Target, a UDP-forming cellulose synthase from Sphingobium (possibly a single domain): MLFVKSFPVAEGQDMALLGHDREAIARFASLLLTEIAATATDEQMSGFFLSIGKRLAASYPTGNVRELERLTQHANLVWQAFNWGHVRFDMDDEGIDIFHEDLPRSLEGDAQGLWSRAAPLILKGAYDAWFRQVGGGGRLSTSIQRREAGRVELRHGI

Starting minibinder, 80 residues: MKEGTPEEQEATFRRLLEMQRRLRELKAEARNGTPSNELFRLWWDFVDELDTYSDQLGGKLSFREIVEELDVADAAERAA

Co-folded model of the target and the binder:
């Protein structure tokens, strides 16, 4: 019987290696953020972060799912894979409240704290794109309602 | 909403009244504590109708403007 072995189960050494790779990626992302901040207007930066969110949603599409629990499960599988926390949704008669929690508070190497600006906009782009996959013909909008360290509240609707 | 023949204007008015009735039902469901999963479906059904109406107008009105028209139509019906 032949198996293609997956990576070994995490141990102390494996956890250290995983931490090294994640730190290196975070430091690279921080360099990218710094370069963007040095060369772009605030409007261009905001558009860039929104576009990252849009591409994330396109990479992990939900389709036109009309079951809130299935959408929640999908979104949380994506966030778990990114280690970007989790989300819950609440409904009222005018739209969808989006509560995103346990977002990384900072990135390694991000001396200017640009992640605190980037993350809410990336989330805005992602949730907006996912809900456009459900419906509304592109005529609905997503807005950031509140941002705190590790938490973002958004709203999708009319 | 003076576009079209008198018959088309009347059909548009009746459609706006039906959409307003559906919006009132959605609001009532929300106030009555209908679970978010069911409210999600109902809300998207209403959005689908807004989208269809907006397309028929060639996108001239935003969803917010259409909802405002629903309120106007409702007020006109009650005054009649």
């Amino acid at each position: 019987m032949l198996f293609v072995k997956s990576f070994p189960v995490a141990e102390g050494q494996d956890m250290a290696l995983l931490g090294h790779d994640r730190e290196a990626i975070a430091r690279f992302a921080s360099l990218l953020l710094t370069e963007i901040a040095a060369t772009a207007t605030d409007e261009q930066m905001s558009g860039f972060f929104l576009s990252i969110g849009k591409r994330l949603a396109a990479s992990y599409p939900t389709g036109n799912v009309r079951e809130l629990e299935r959408l929640t499960q999908h979104a949380n599988l994506v966030w778990q894979a990114f280690n970007w926390g989790h989300v819950r949704f609440d409904m009222d008669d005018e739209g969808i409240d989006i509560f995103h929690e346990d977002l990384p508070r900072s990135l390694e190497g991000d001396a200017q704290g640009l992640w605190s600006r980037a993350a809410p906009l990336i989330l805005k782009g992602a949730y907006d794109a996912w809900f456009r996959q459900v419906g509304g013909g592109g005529r609905l909008s997503t807005s950031i309602q509140r941002r705190e360290a590790g938490r973002v509240e958004l709203r999708h609707g009319i | 909403m003076k576009e079209g023949t008198p018959e088309e204007q009347e059909a548009t008015f009746r459609r706006l009244l039906e959409m307003q009735r559906r919006l009132r039902e959605l609001k009532a469901e929300a106030r009555n504590g209908t679970p978010s999963n069911e409210l999600f479906r109902l809300w998207w059904d209403f959005v689908d109708e807004l989208d269809t109406y907006s397309d028929q107008l060639g996108g001239k009105l935003s969803f917010r403007e259409i909802v405002e028209e629903l309120d106007v139509a409702d007020a006109a019906e009650r005054a009649a």

The site combines a hydrophobic patch (target L68, M91, I96, F131, V134 and L140) with an acidic loop around target D93 and two arginines, target R66 and R139. Binder helix 2 lays F40, W43 and W44 on the patch, helix 1 meets the acidic loop, and helix 3 reaches the target's terminal I158. Residues not labelled as the target's belong to the binder. Every structure and binding outcome here is computed, and none is measured.

## Design 1

D51->E, in helix 2, gives a predicted gain. Both acids form a salt bridge with target R139. Glutamate's extra reach may suit the pairing in this setting, though the contacts show no difference. The change enters the parent sequence.

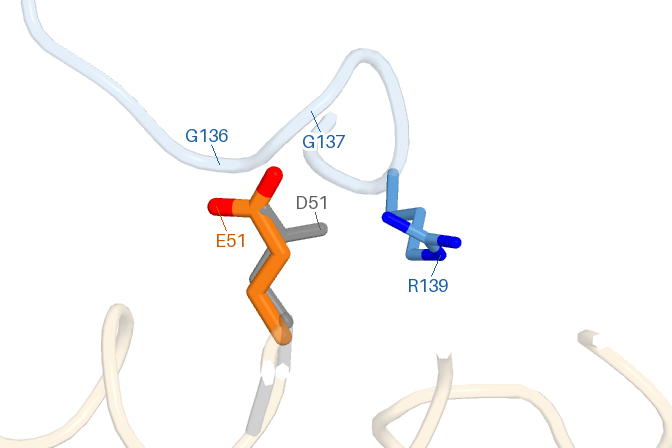
D51->E beside target G136, G137 and R139, with the old side chain gray, the new one orange and target residues blue. Dashes in these pictures mark polar contacts in a single prediction; the text goes by what most predictions agree on, which may be fewer bonds.

## Design 2

L26->D, N37->R and F40->I together bring a large predicted loss. F40 reaches across target L68, L71, M91, I96 and F131, whereas isoleucine keeps only target L68 and M91. R37 loses the hydrogen bonds to the backbone of target L68 and E69, and D26 leaves target D93. An underfilled patch is a plausible cause, but no change is isolated.

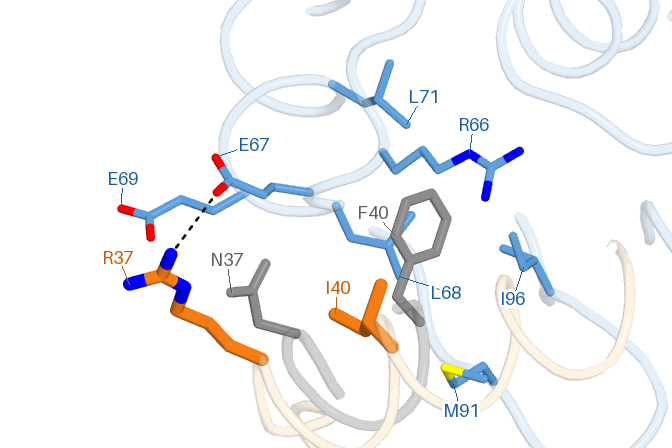
F40->I and N37->R, with target R66 to E69, L71, M91 and I96.

## Design 3

With A30->L, R41->K, L50->V and F63->H, the binder is predicted to bind far worse. In helix 3, H63 keeps target R139 and I158 but lets go of target G136 and L140. Loop residue 30 leaves target D93, V50 loses a faint contact with target I158, and position 41 still only grazes target R66. These modest shifts do not explain so large a loss.

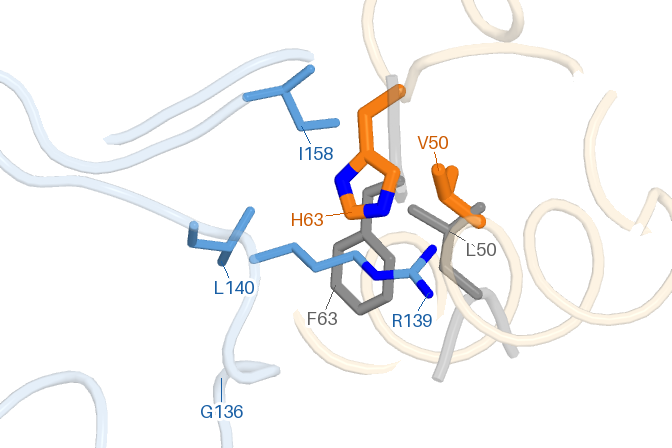
F63->H and L50->V near target G136, R139, L140 and I158.

## Design 4

N37->H, R41->W, W44->L and S54->D, all in helix 2, produce a large predicted loss. Leucine retains target R66 but gives up the tryptophan's coverage of target F131, V134, G135 and L140, and H37 loses the backbone hydrogen bonds. W41 now rests against target R66 and E67, and D54 pairs with target R139, but these polar neighbours seem a poor substitute for buried hydrophobic surface.

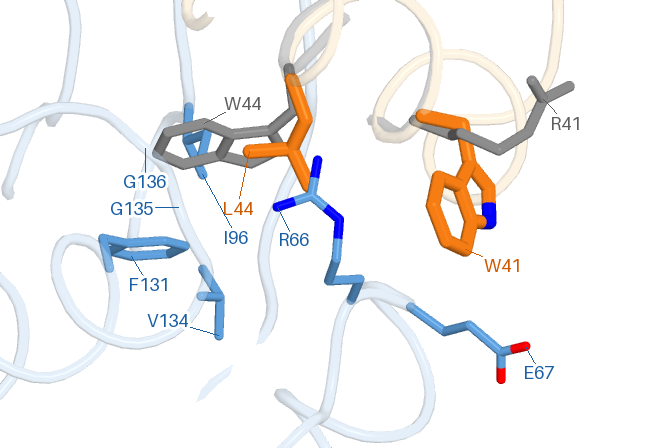
W44->L and R41->W among target R66, E67, I96, F131 and V134.

## Design 5

Combining L39->M, L50->V, E51->D and F63->D yields a predicted gain. Flexible M39 extends from target M91 to target D92. The restored D51 keeps its salt bridge to target R139 and adds a backbone hydrogen bond. D63 surrenders most of the phenylalanine's packing, while V50 stays marginal at target I158.

Helix 1 now meets target D93 through L23 and R24 instead of L26 and K27. Since glutamate was favored in design 1, the preference at 51 may depend on its surroundings, or the other changes may outweigh it. All four carry forward.

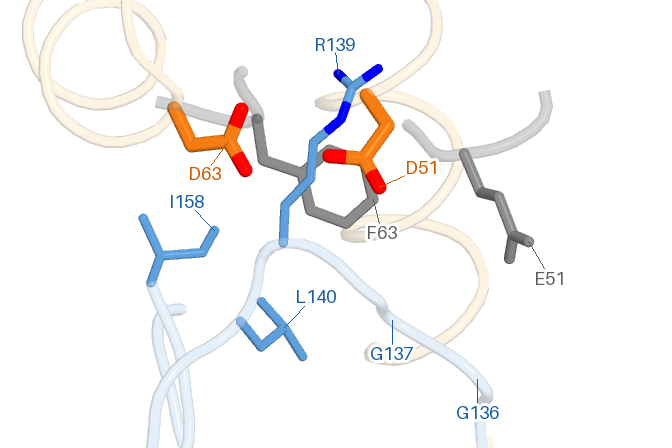
F63->D and E51->D beside target G136, G137, R139, L140 and I158.

## Design 6

N37->L, M39->Q, F40->E and V47->I give a large predicted loss. E40 takes over hydrogen bonding to the backbone of target L68 from position 37, but loses target R66, E67 and V134. Q39 trades packing for a hydrogen bond to the backbone of target M91, and I47 adds target I158. Placing a carboxylate on the hydrophobic patch probably costs more than these contacts repay.

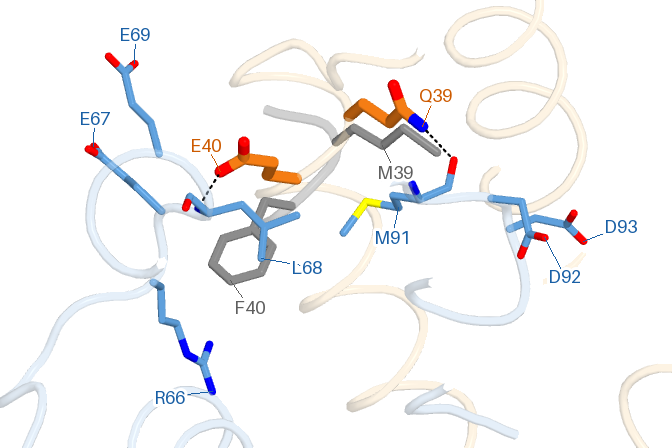
F40->E and M39->Q, with target R66 to E69 and M91 to D93.

## Design 7

The design with P35->A, D55->E and V67->A is predicted to bind much worse. The proline, in the loop before helix 2, sits against target L68, D90 and M91, and alanine holds none of them. E55 loses the salt bridge to target R139, while A67 leaves target I158 and only brushes target E94. Each change removes contact, so all may contribute.

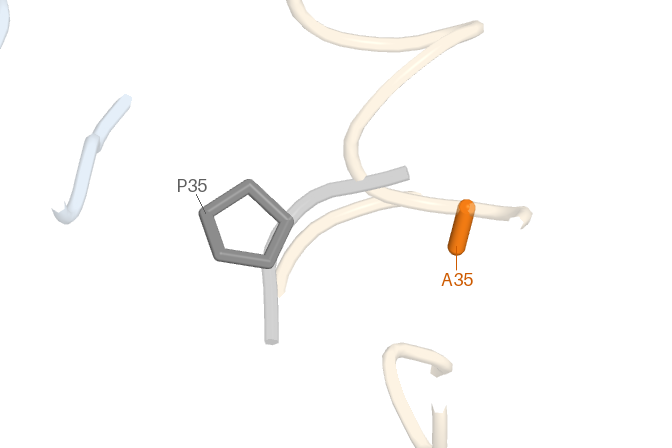
P35->A, with the old binder laid onto the new pose and no target residue near enough to draw.

## Design 8

Q20->K, in helix 1, leaves predicted binding about the same. Glutamine scarcely reaches target D93, whereas lysine forms salt bridges with target D93 and E94. Such pairs often earn little when exposed to water, and binder D71 now lies near the like charge of target D93. The parent sequence keeps Q20.

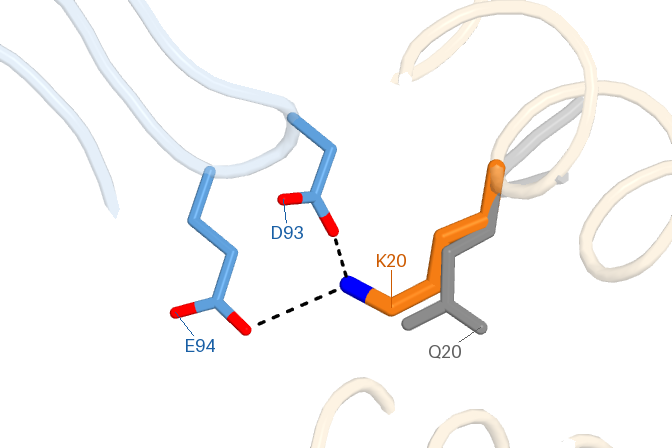
Q20->K next to target D93 and E94.

## Design 9

P35->L, M39->V and D51->Y lead to a large predicted loss. L35 keeps the proline's partners and adds target F89, but the shorter V39 nearly loses target M91 and leaves target D92. Y51 lies against target G138 and R139 with no charge to pair, and D55 loses its salt bridge too, although D63 gains one. Thinner packing and altered charge pairing may both matter.

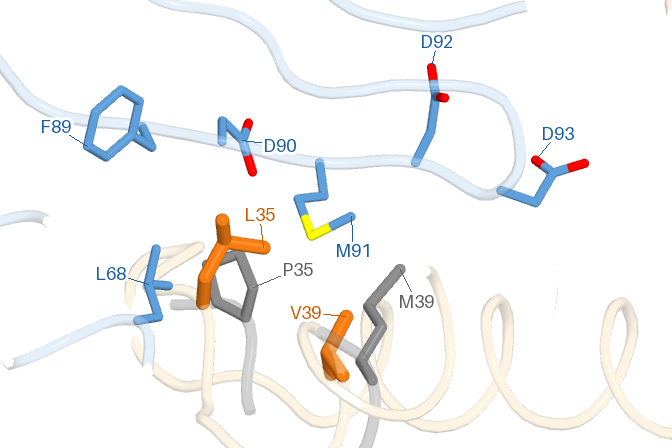
P35->L and M39->V, with target L68 and F89 to D93.

## Design 10

With R41->D, W43->F and V67->H, the binder is predicted to bind better. The charge reversal at 41 swaps a salt bridge with target E67 for one with target R66. F43 gives up target H156 and G157 and a backbone hydrogen bond, yet still covers target M91, I96 and L140, so a smaller ring appears sufficient. H67 keeps the valine's partners, target E94 and I158, and N37 regains its bond to the backbone of target E69. The three changes share the credit and join the parent sequence.

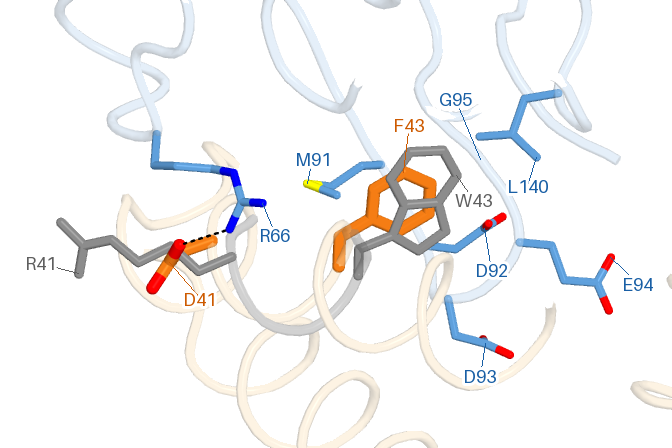
W43->F and R41->D among target R66, M91 to G95 and L140.

## Design 11

N37->D makes no appreciable difference to predicted binding. Aspartate has the asparagine's shape and retains hydrogen bonds to the backbone of target L68 and E69. That may be why it is tolerated despite the nearby negative charges of target E67 and E69. N37 stays.

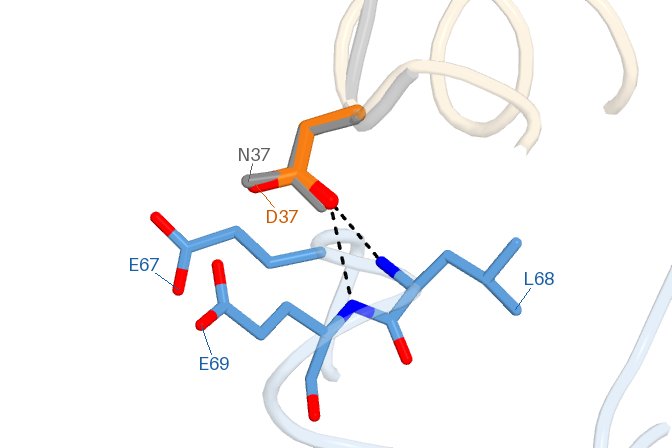
N37->D beside target E67, L68 and E69.

## Design 12

K27->P, D45->Q, D51->E and R64->K cause a large predicted loss. Each removes a salt bridge, with target D90, R66, R139 and E94 respectively. Hydrogen bonds to the backbone of target M91 and I158 also go, and F40 withdraws from target I96 and F131. Proline may additionally distort helix 1.

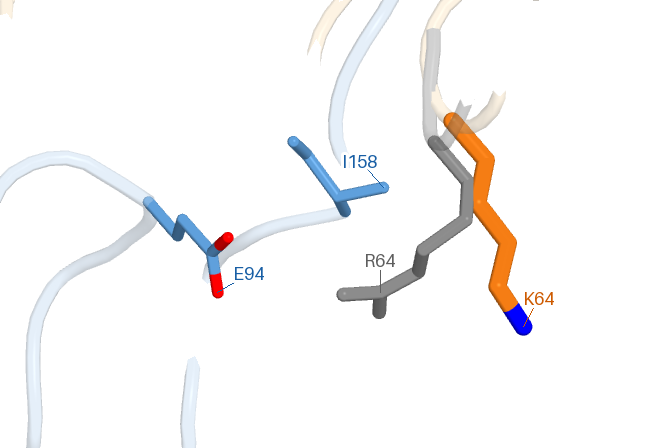
R64->K near target E94 and I158.

## Design 13

For R24->F, M39->L, D41->T and D63->N, the predicted loss is large. Salt bridges with target D93, R66 and R139 disappear, and the binder settles in a different pose, with L39 against target E35 and I36 and N63 against target Y60. The charge pairs may collectively help select the original site.

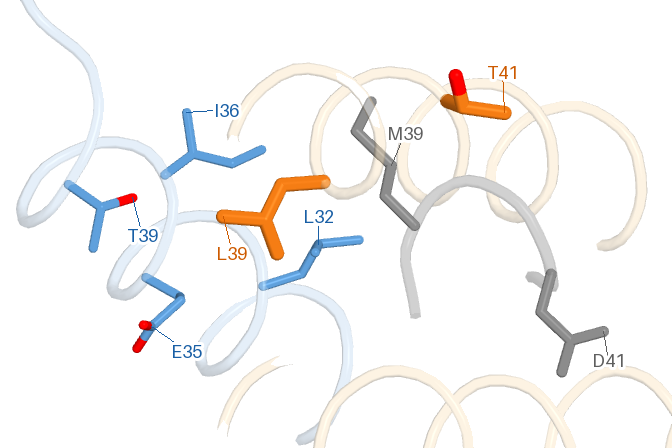
M39->L and D41->T, with the old binder laid onto the new pose near target L32, E35, I36 and T39.

## Design 14

K27->Y, F43->Y and D63->Y make a design predicted to bind far worse. Y27 and Y63 replace salt bridges to target D90 and R139 with packing. Y43 hydrogen bonds to target H156 but loses target D93, E94 and L140. Tryptophan fitted at 43 earlier, so size alone is an unlikely cause; the hydroxyl or the missing charges are more plausible.

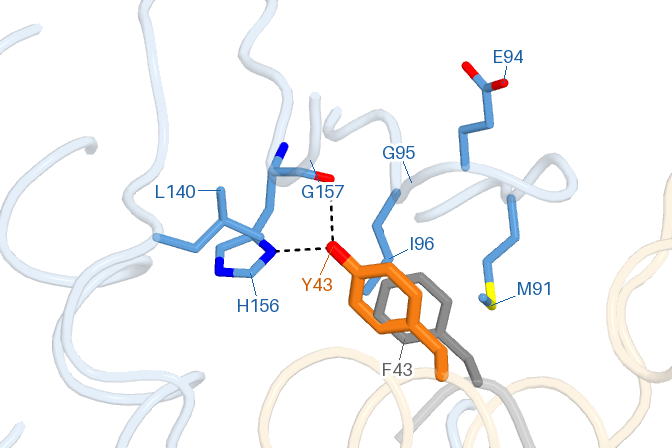
F43->Y among target M91, E94, I96, L140 and H156.

## Design 15

L23->T, K27->Y, M39->V and D41->E result in a large predicted loss. In the parent sequence, the first three positions line target D90 to D93, and D41 pairs with target R66. The variant cannot be placed reliably on the target, so there are no new contacts to explain the result.

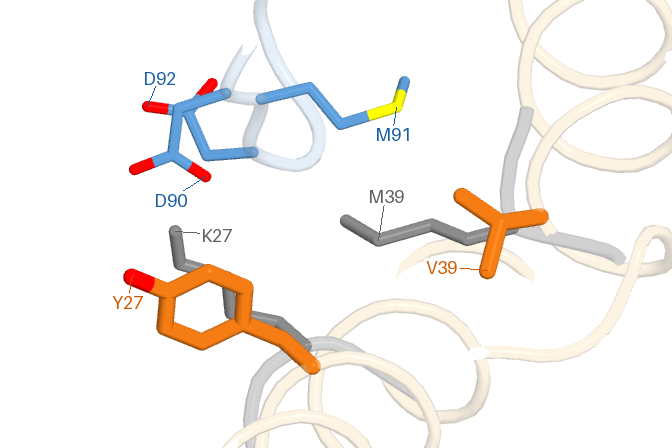
K27->Y and M39->V, with the variant laid onto the earlier pose beside target D90, M91 and D92.

## Design 16

P35->N, N37->A and H67->L give a predicted loss. N35 hydrogen bonds to the backbone of target M91 but abandons target L68, F89 and D90. A37 loses the bonds to target L68 and E69, and F40 slips from target L71 and I96. L67 keeps the histidine's partners, which points toward the start of helix 2 as the likelier source.

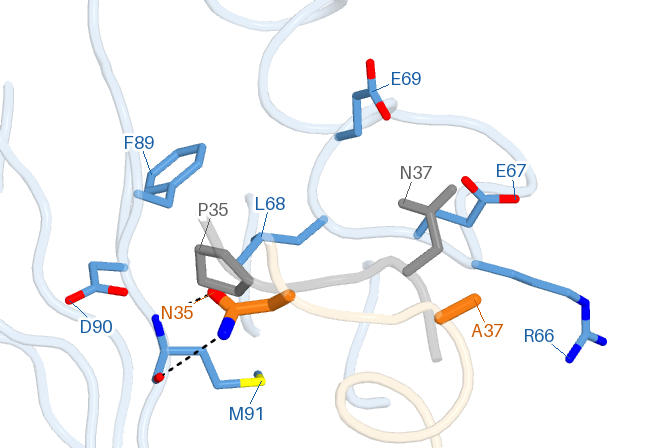
P35->N and N37->A, with target R66 to E69 and F89 to M91.

## Design 17

After P35->V, D41->N, D51->S and R64->Y, the binder is predicted to bind worse. Valine preserves most of the proline's packing. N41 and S51 reduce salt bridges with target R66 and R139 to hydrogen bonds, and Y64 loses both the pairing with target E94 and the bond to the backbone of target I158. Weaker charge complementarity is a reasonable reading.

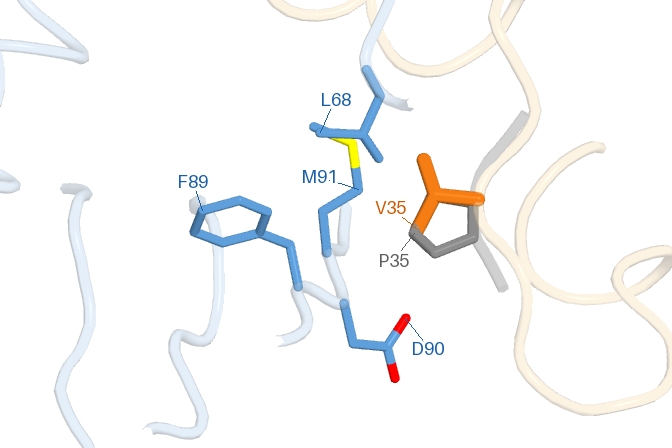
P35->V against target L68, F89, D90 and M91.

## Design 18

D63->N alone leaves predicted binding essentially level. The salt bridge with target R139 becomes simple packing, perhaps at little cost because D51 also pairs with that arginine. This change is therefore unlikely to explain design 13 by itself. The parent sequence retains D63.

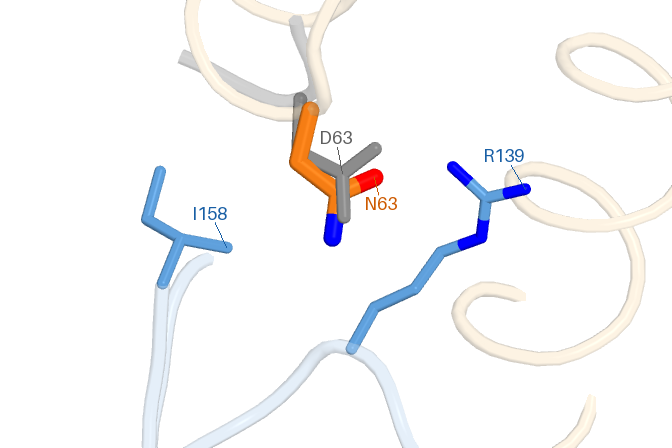
D63->N near target R139 and I158.

## Design 19

R24->A, F40->L and D45->M bring a large predicted loss. They remove the charges paired with target D93 and R66, along with the ring spanning the hydrophobic patch. No dependable pose emerges, so the cause is uncertain, though the result agrees with the other designs that replace F40.

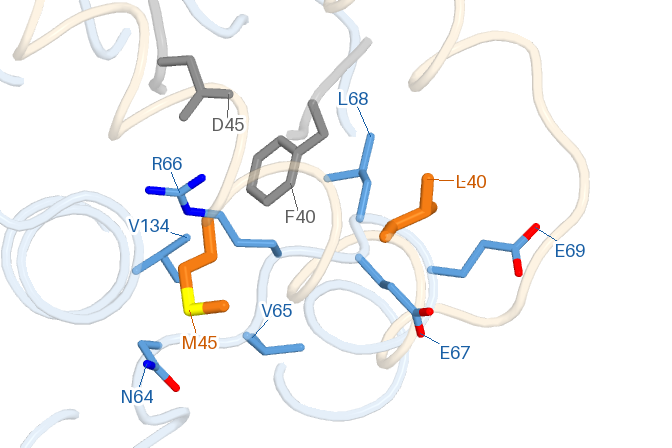
F40->L and D45->M, with the variant laid onto the earlier pose near target N64 to E69 and V134.

## Final sequence and site preferences

Design 10 is the best overall: MKEGTPEEQEATFRRLLEMQRRLRELKAEARNGTPSNEMFDLFWDFVDEVDTYSDQLGGKLSDREIHEELDVADAAERAA

It differs from the start by L39->M, R41->D, W43->F, L50->V, F63->D and V67->H, with position 51 back at aspartate. It is predicted to bind far better than the start, and its modelled interface is confident.

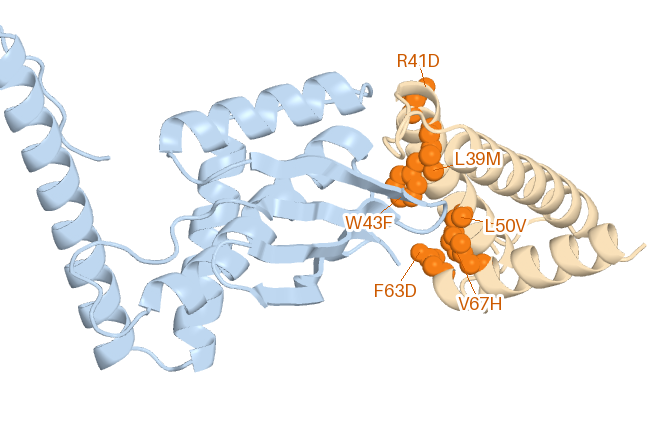
The whole final complex, with the target pale blue, the binder pale orange and side chains that differ from the start as orange spheres.

The predictions favor an aromatic core on helix 2: F40 over target L68, L71, M91 and F131, phenylalanine or tryptophan at 43 over target I96 and L140, and W44 against target F131 and V134. Alongside it, they favor P35 and a long hydrophobic side chain such as M39 on the strand around target M91, with asparagine or aspartate at 37 bonding to the backbone of target L68 and E69.

Around this core they favor complementary charge. Binder R24, K27 and R64 face target D93, D90 and E94, D41 and D45 face target R66, and an acid at 51 faces target R139. Adding a salt bridge at 20 or removing one at 63 changes little.

The predictions argue against shrinking the aromatics at 40 and 44, putting charge on the hydrophobic patch, replacing P35, introducing proline into helix 1, or removing several salt bridges at once. These warnings all come from combined changes, so each position's individual share remains an inference.